# An antibody Fv against ketohydroxyglutarate aldolase

The starting design is an antibody Fv that sits across the strands and adjoining loops of ketohydroxyglutarate aldolase from Cyanophyceae. All structures and binding effects here are computed predictions, not measurements.

Target, possibly one domain of the protein: MAKVNLTVSVADSHLDRILDVAEGLRAAGLQVQQIMDAIGVIIGTCEAEQVGALSQVAGVAHIEKAQGFQLQPPDSPIQ

Starting design: VH: EVQLVESGGGLVQPGGSLRLSCAASEFTESFYHMSWVRQAPGKGLEWVSVIISEVYSRYADSVKGRFTISRDSSKNTLYLQMNSLRAEDTAVYYCARFNFLEPKDYWGQGTLVTVSS VL: DIQMTQPPSPLFASVGDRVTITCRASQSDSGIPAWYQQKPGKAPKLLIYKDNPSDSGVPSRFSGSGSETEFTLTISSLQPDDFATYYCQQEYKKLMTFGQGTKVEIK

Numbering is sequential along each chain. Binder residues are marked heavy or light, and all others belong to the target.

Heavy Phe100 covers a hydrophobic patch of target Met36, Ile39, Val41 and Ile43, flanked by heavy Phe31, Ile52 and Leu101. Charge pairs lie around it: heavy Arg58 and light Lys94 with Asp12, and heavy Arg71 with Glu64. This design is the first reference, the best so far against which each round is compared.

## Around the hydrophobic patch

Round 1 makes two CDR-H1 substitutions, heavy Ser30→Ile and Phe31→Lys. There is reason to expect weaker binding. In the reference both residues touch Ala66, and the ring also meets Thr7 and Ile43. The variant has no reliable pose, so a penalty for placing charge on this largely nonpolar surface is only an inference.

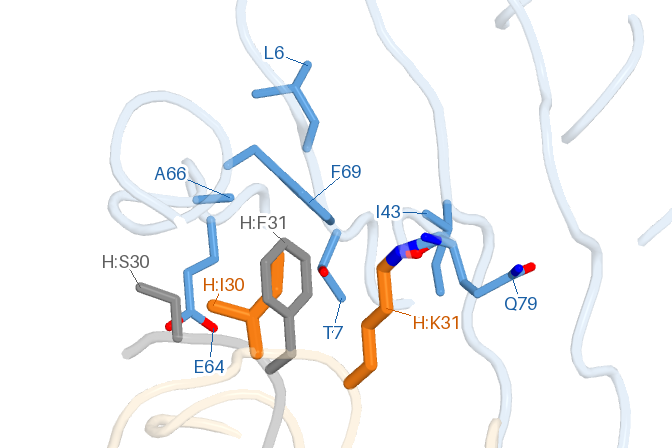
Heavy Ser30→Ile and Phe31→Lys, with old side chains gray and new ones orange, near target Thr7, Ile43 and Ala66 in blue. Throughout, dashed lines are the polar contacts of just the one model drawn; only those that persist from model to model count as bonds in the text.

Round 2 pairs heavy Phe31→Ile with light Lys94→Leu. The computed outcome is negative for binding. The lysine, in CDR-L3, pairs with Asp12 and hydrogen-bonds to the Val10 backbone, which a leucine side chain cannot do. The new pose is uncertain, and either substitution could be responsible.

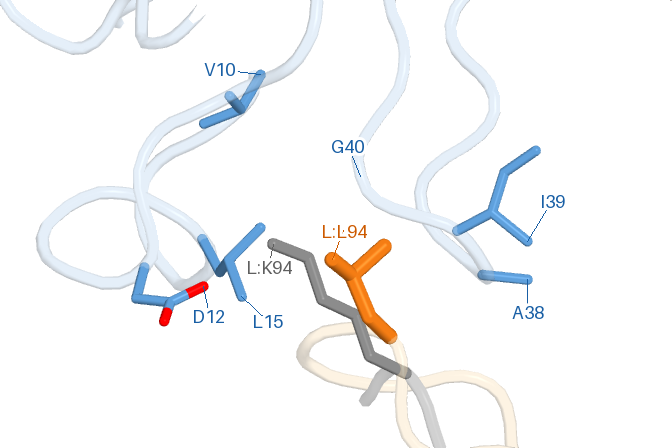
Light Lys94→Leu near target Val10, Asp12, Leu15 and Ile39.

Round 3 tries heavy Ile52→Leu and light Lys93→Val. If both are introduced, binding is predicted to weaken. Heavy Ile52, in CDR-H2, rests on Ile39, while light Lys93 only grazes Asp16 and Ala38. The variant cannot be placed confidently, leaving the loss unexplained.

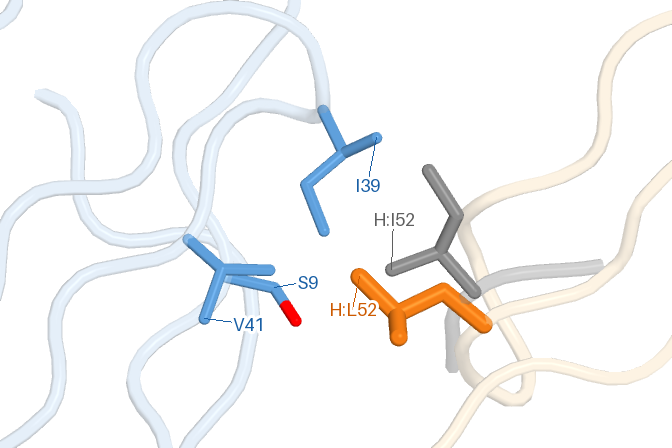
Heavy Ile52→Leu, laid onto the earlier pose, near target Ser9, Ile39 and Val41.

Round 4 combines heavy Ser53→Thr and Phe100→Leu. The modelled interface is likely better than that of the reference. Heavy Thr53 exchanges a hydrogen bond to Ser9 for one to His62 and leans on Glu64. In CDR-H3, heavy Leu100 keeps Met36 and Ile43 but releases Ile39 and Val41, while heavy Ile52 picks up Val41. The smaller side chain may let neighbouring loops settle differently, though neither substitution is tested alone. Both enter the reference.

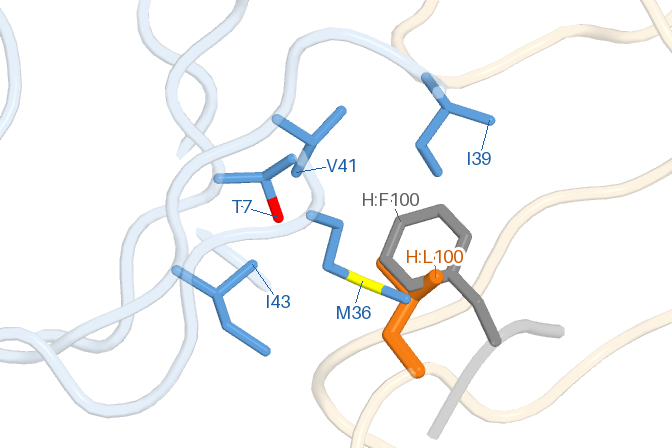
Heavy Phe100→Leu beside target Met36, Ile39, Val41 and Ile43.

Round 5 takes heavy Phe31→Ile with light Tyr92→Lys. Once they are introduced, the predicted interaction weakens sharply. Heavy Phe31 now lies against Asn5, Leu6, Ile43 and Ala66, and light Tyr92 brushes Ala38. Isoleucine may cover that broad surface less well, but there is no dependable pose to check.

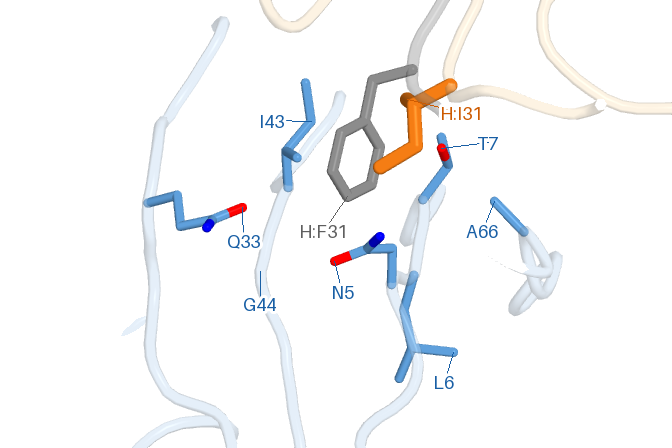
Heavy Phe31→Ile near target Asn5, Leu6, Ile43 and Ala66.

## CDR-H2, from His62 to the Ile39 loop

Round 6 introduces heavy Val55→Arg and Pro103→Leu. There is reason to expect stronger binding. Heavy Arg55 rests against His62 as the valine does, and heavy Leu103 just reaches Gln34, where the proline has no lasting contact. Elsewhere, heavy Tyr56 gains packing with Ile39 and Val41, and light Tyr49 with Met36, so the benefit may be indirect. Both substitutions are carried forward.

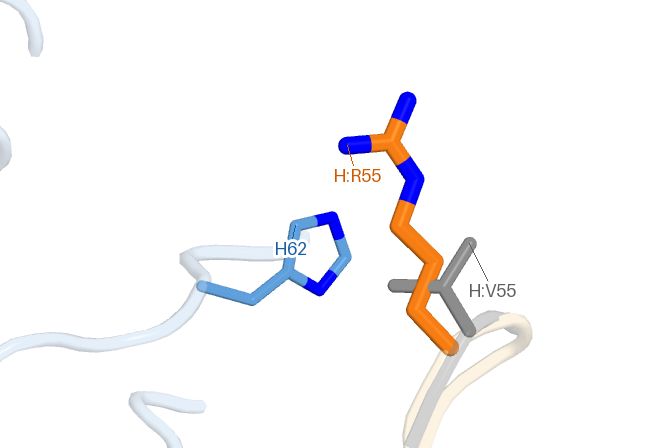
Heavy Val55→Arg beside target His62.

Round 7 tests heavy Ile52→Val and Tyr56→Arg. Computed against the reference, the outcome is positive for binding. Heavy Val52 retains Ile39 and Val41. Heavy Arg56 preserves the tyrosine's packing with Ser9, Ile39 and Val41, and extends its backbone hydrogen bonding from Ile39 to Val10 and Gly40 as well. Arginine plausibly suits this site because its stem lies along nonpolar groups while its tip donates to carbonyls.

The pose also shifts, bringing heavy Val50 onto Ile39 and giving heavy Thr53 a hydrogen bond to Glu64, while heavy Arg71 loses its salt bridge. The pair shares the credit and joins the reference.

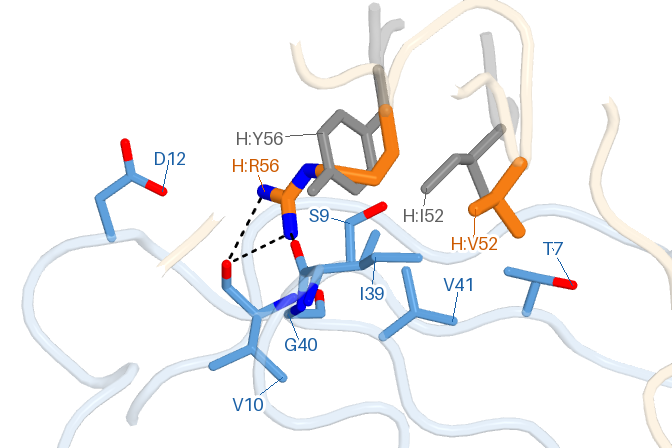
Heavy Ile52→Val and Tyr56→Arg near target Ser9, Val10, Ile39, Gly40 and Val41.

## CDR-H1 and the CDR-L3 edge

Round 8 repeats heavy Phe31→Ile and light Tyr92→Lys on the updated reference. The modelled interface is likely far worse. Heavy Ile31 keeps Asn5, Ile43 and Ala66 but trades Gly44 for Leu6, and light Lys92 forms a salt bridge with Asp37. The binder moves, breaking hydrogen bonds from heavy Ser30 to Asn5, heavy Thr53 to Glu64 and heavy Arg55 to His62. These losses may outweigh the new charge pair.

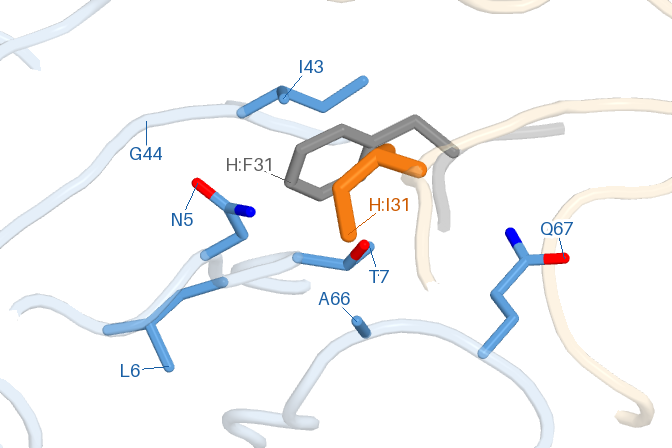
Heavy Phe31→Ile among target Asn5, Leu6, Ile43, Gly44 and Ala66.

Round 9 joins light Glu91→Leu and Tyr92→Lys. With both in place, the predicted interaction weakens greatly. The original residues only skim Ala38, whereas light Leu91 bonds to it backbone to backbone and light Lys92 rests on Asp37. Light Lys50 gains a salt bridge to Asp37, but light Lys94 loses its links to Asp12 and Ala38, apparently a poor exchange.

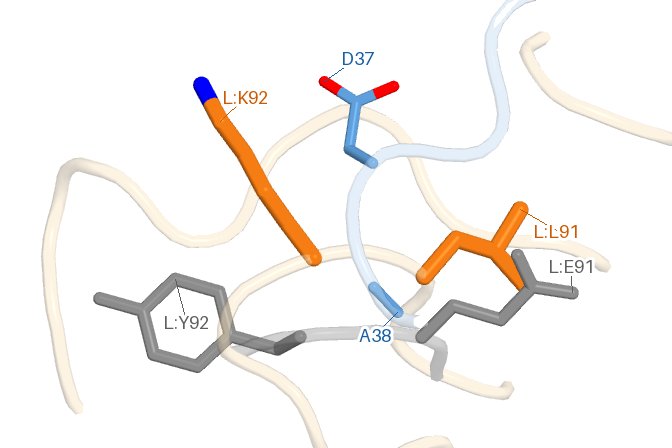
Light Glu91→Leu and Tyr92→Lys beside target Asp37 and Ala38.

Round 10 makes light Tyr92→Lys and Lys93→Arg. There is reason to expect weaker binding. Light Lys92 again pairs with Asp37, and light Arg93, like the lysine it replaces, hardly reaches Ala38. These contacts do not explain the decline.

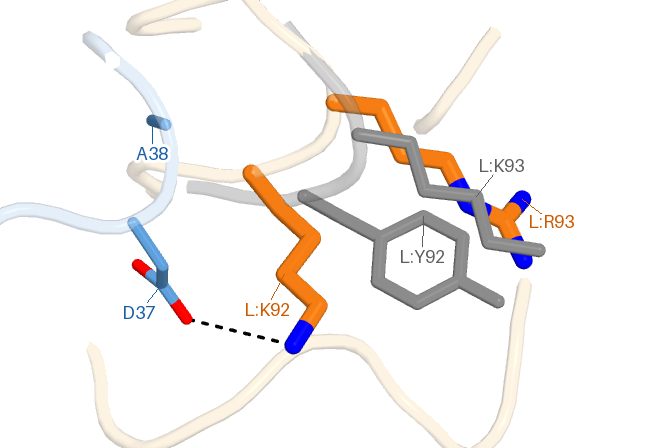
Light Tyr92→Lys and Lys93→Arg beside target Asp37 and Ala38.

## Around Asp12 and the central strands

Round 11 pairs the reversion heavy Arg56→Tyr with heavy Leu101→His. The computed outcome is strongly negative for binding. Tyrosine probably cannot reproduce arginine's bonds to the target backbone, and histidine may disturb the leucine's contact with Gln33. Without a trustworthy pose, both explanations remain tentative.

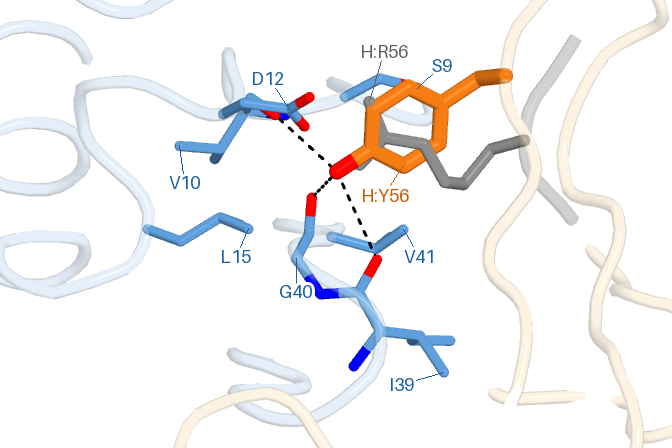
Heavy Arg56→Tyr near target Val10, Ile39, Gly40 and Val41.

Round 12 combines heavy Phe31→Ile and light Glu91→Leu. If both are introduced, binding is predicted to fall steeply. Heavy Ile31 keeps Asn5 and Ala66 but loses Ile43 and Gly44, while light Leu91 merely grazes Asp37 and Ala38. Heavy Arg55 stops packing against His62 and Glu64. As in round 9, light Lys50 pairs with Asp37 while light Lys94 loses its salt bridge to Asp12, suggesting that light Glu91 may help position its loop.

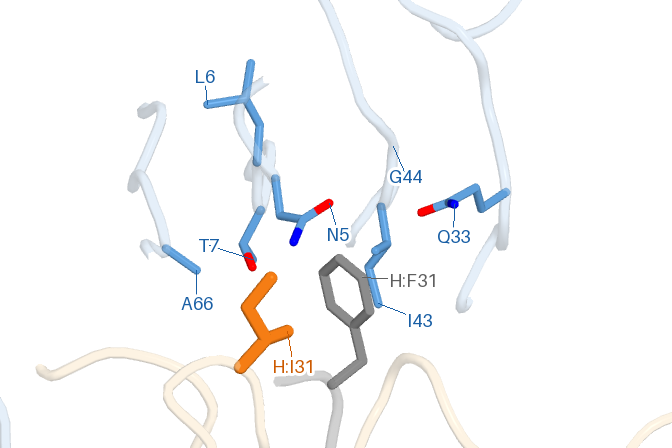
Heavy Phe31→Ile near target Asn5, Ile43, Gly44 and Ala66.

Round 13 tries light Pro33→Tyr and Lys94→Val. The modelled interface is likely much poorer than that of the reference. Light position 33, in CDR-L1, has no persistent target contact either way. Light Val94 keeps the backbone bond to Ala38 and touches Ile39, but gives up Asp12 and Leu15. Heavy Arg56 pairs with Asp12 in the shifted pose, seemingly without making up the loss.

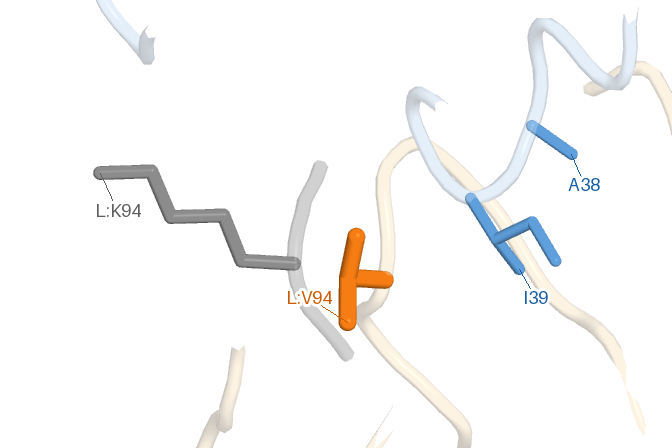
Light Lys94→Val near target Ala38 and Ile39, with the old binder laid onto the new pose.

Round 14 takes heavy Val50→Tyr and Arg56→Gly. Once they are introduced, the predicted interaction becomes far weaker. Heavy Tyr50 still meets Ile39, but glycine offers none of the arginine's contacts. The pose moves, and Ile39 loses both packing from heavy Val52 and a backbone hydrogen bond from heavy Arg58.

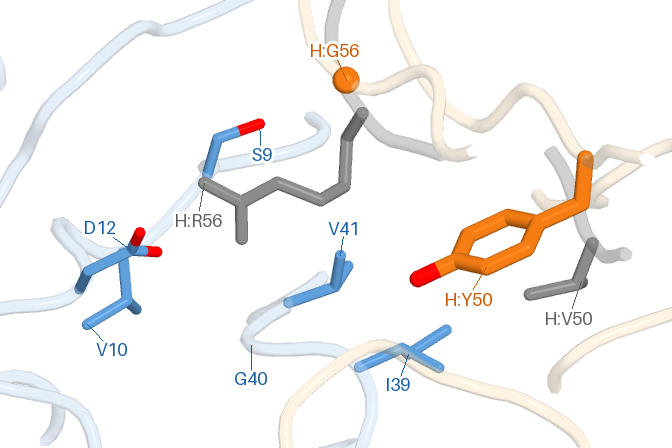
Heavy Val50→Tyr and Arg56→Gly near target Ser9, Val10, Ile39 and Val41.

Round 15 couples heavy Arg56→Gly with the reversion heavy Leu100→Phe. There is reason to expect much weaker binding. Heavy Phe100 regains Ile39 and Val41 but lacks the leucine's backbone hydrogen bond to Gln34, and heavy Gly56 scarcely reaches Ser9. CDR-H1 loses its hold on Asn5 as the binder shifts. Wider hydrophobic coverage apparently cannot offset these losses.

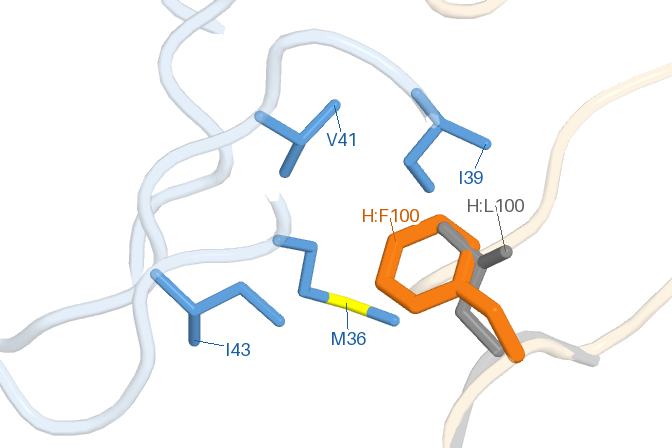
Heavy Leu100→Phe near target Met36, Ile39, Val41 and Ile43, with the old binder laid onto the new pose.

## The whole interface

The best design comes from round 7 and carries heavy Ile52→Val, Ser53→Thr, Val55→Arg, Tyr56→Arg, Phe100→Leu and Pro103→Leu. Its interface is modelled with confidence, and its predicted binding is far better than at the start.

Final design: VH: EVQLVESGGGLVQPGGSLRLSCAASEFTESFYHMSWVRQAPGKGLEWVSVIVTERRSRYADSVKGRFTISRDSSKNTLYLQMNSLRAEDTAVYYCARFNLLELKDYWGQGTLVTVSS VL: DIQMTQPPSPLFASVGDRVTITCRASQSDSGIPAWYQQKPGKAPKLLIYKDNPSDSGVPSRFSGSGSETEFTLTISSLQPDDFATYYCQQEYKKLMTFGQGTKVEIK

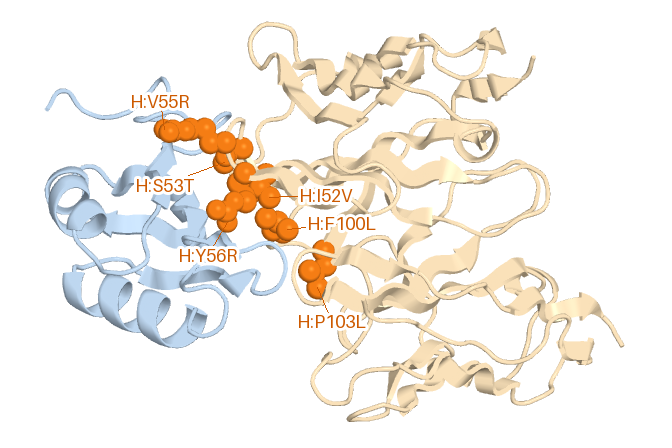
The final complex, with the target pale blue, the binder pale orange and side chains that differ from the start as orange spheres.

The predictions favor nonpolar cover over the target's central patch: heavy Val50 and Val52 at Ile39, heavy Leu100 on Met36 and Ile43, and an aromatic ring at heavy position 31 spanning Asn5, Ile43, Gly44 and Ala66. Around it they favor hydrogen-bond donors, with heavy Arg56 reaching the backbone of Val10, Ile39 and Gly40, heavy Thr53 at Glu64 and heavy Arg55 at His62. Long, positive side chains at heavy position 58 and light position 94 meet Asp12.

Because every substitution is tested with a partner, preferences at single positions remain inferences. Within that limit, the predictions argue against replacing heavy Phe31 with isoleucine or lysine, removing heavy Arg56, making light Glu91 or Lys94 hydrophobic, or placing lysine at light position 92, even when it gains a salt bridge to Asp37.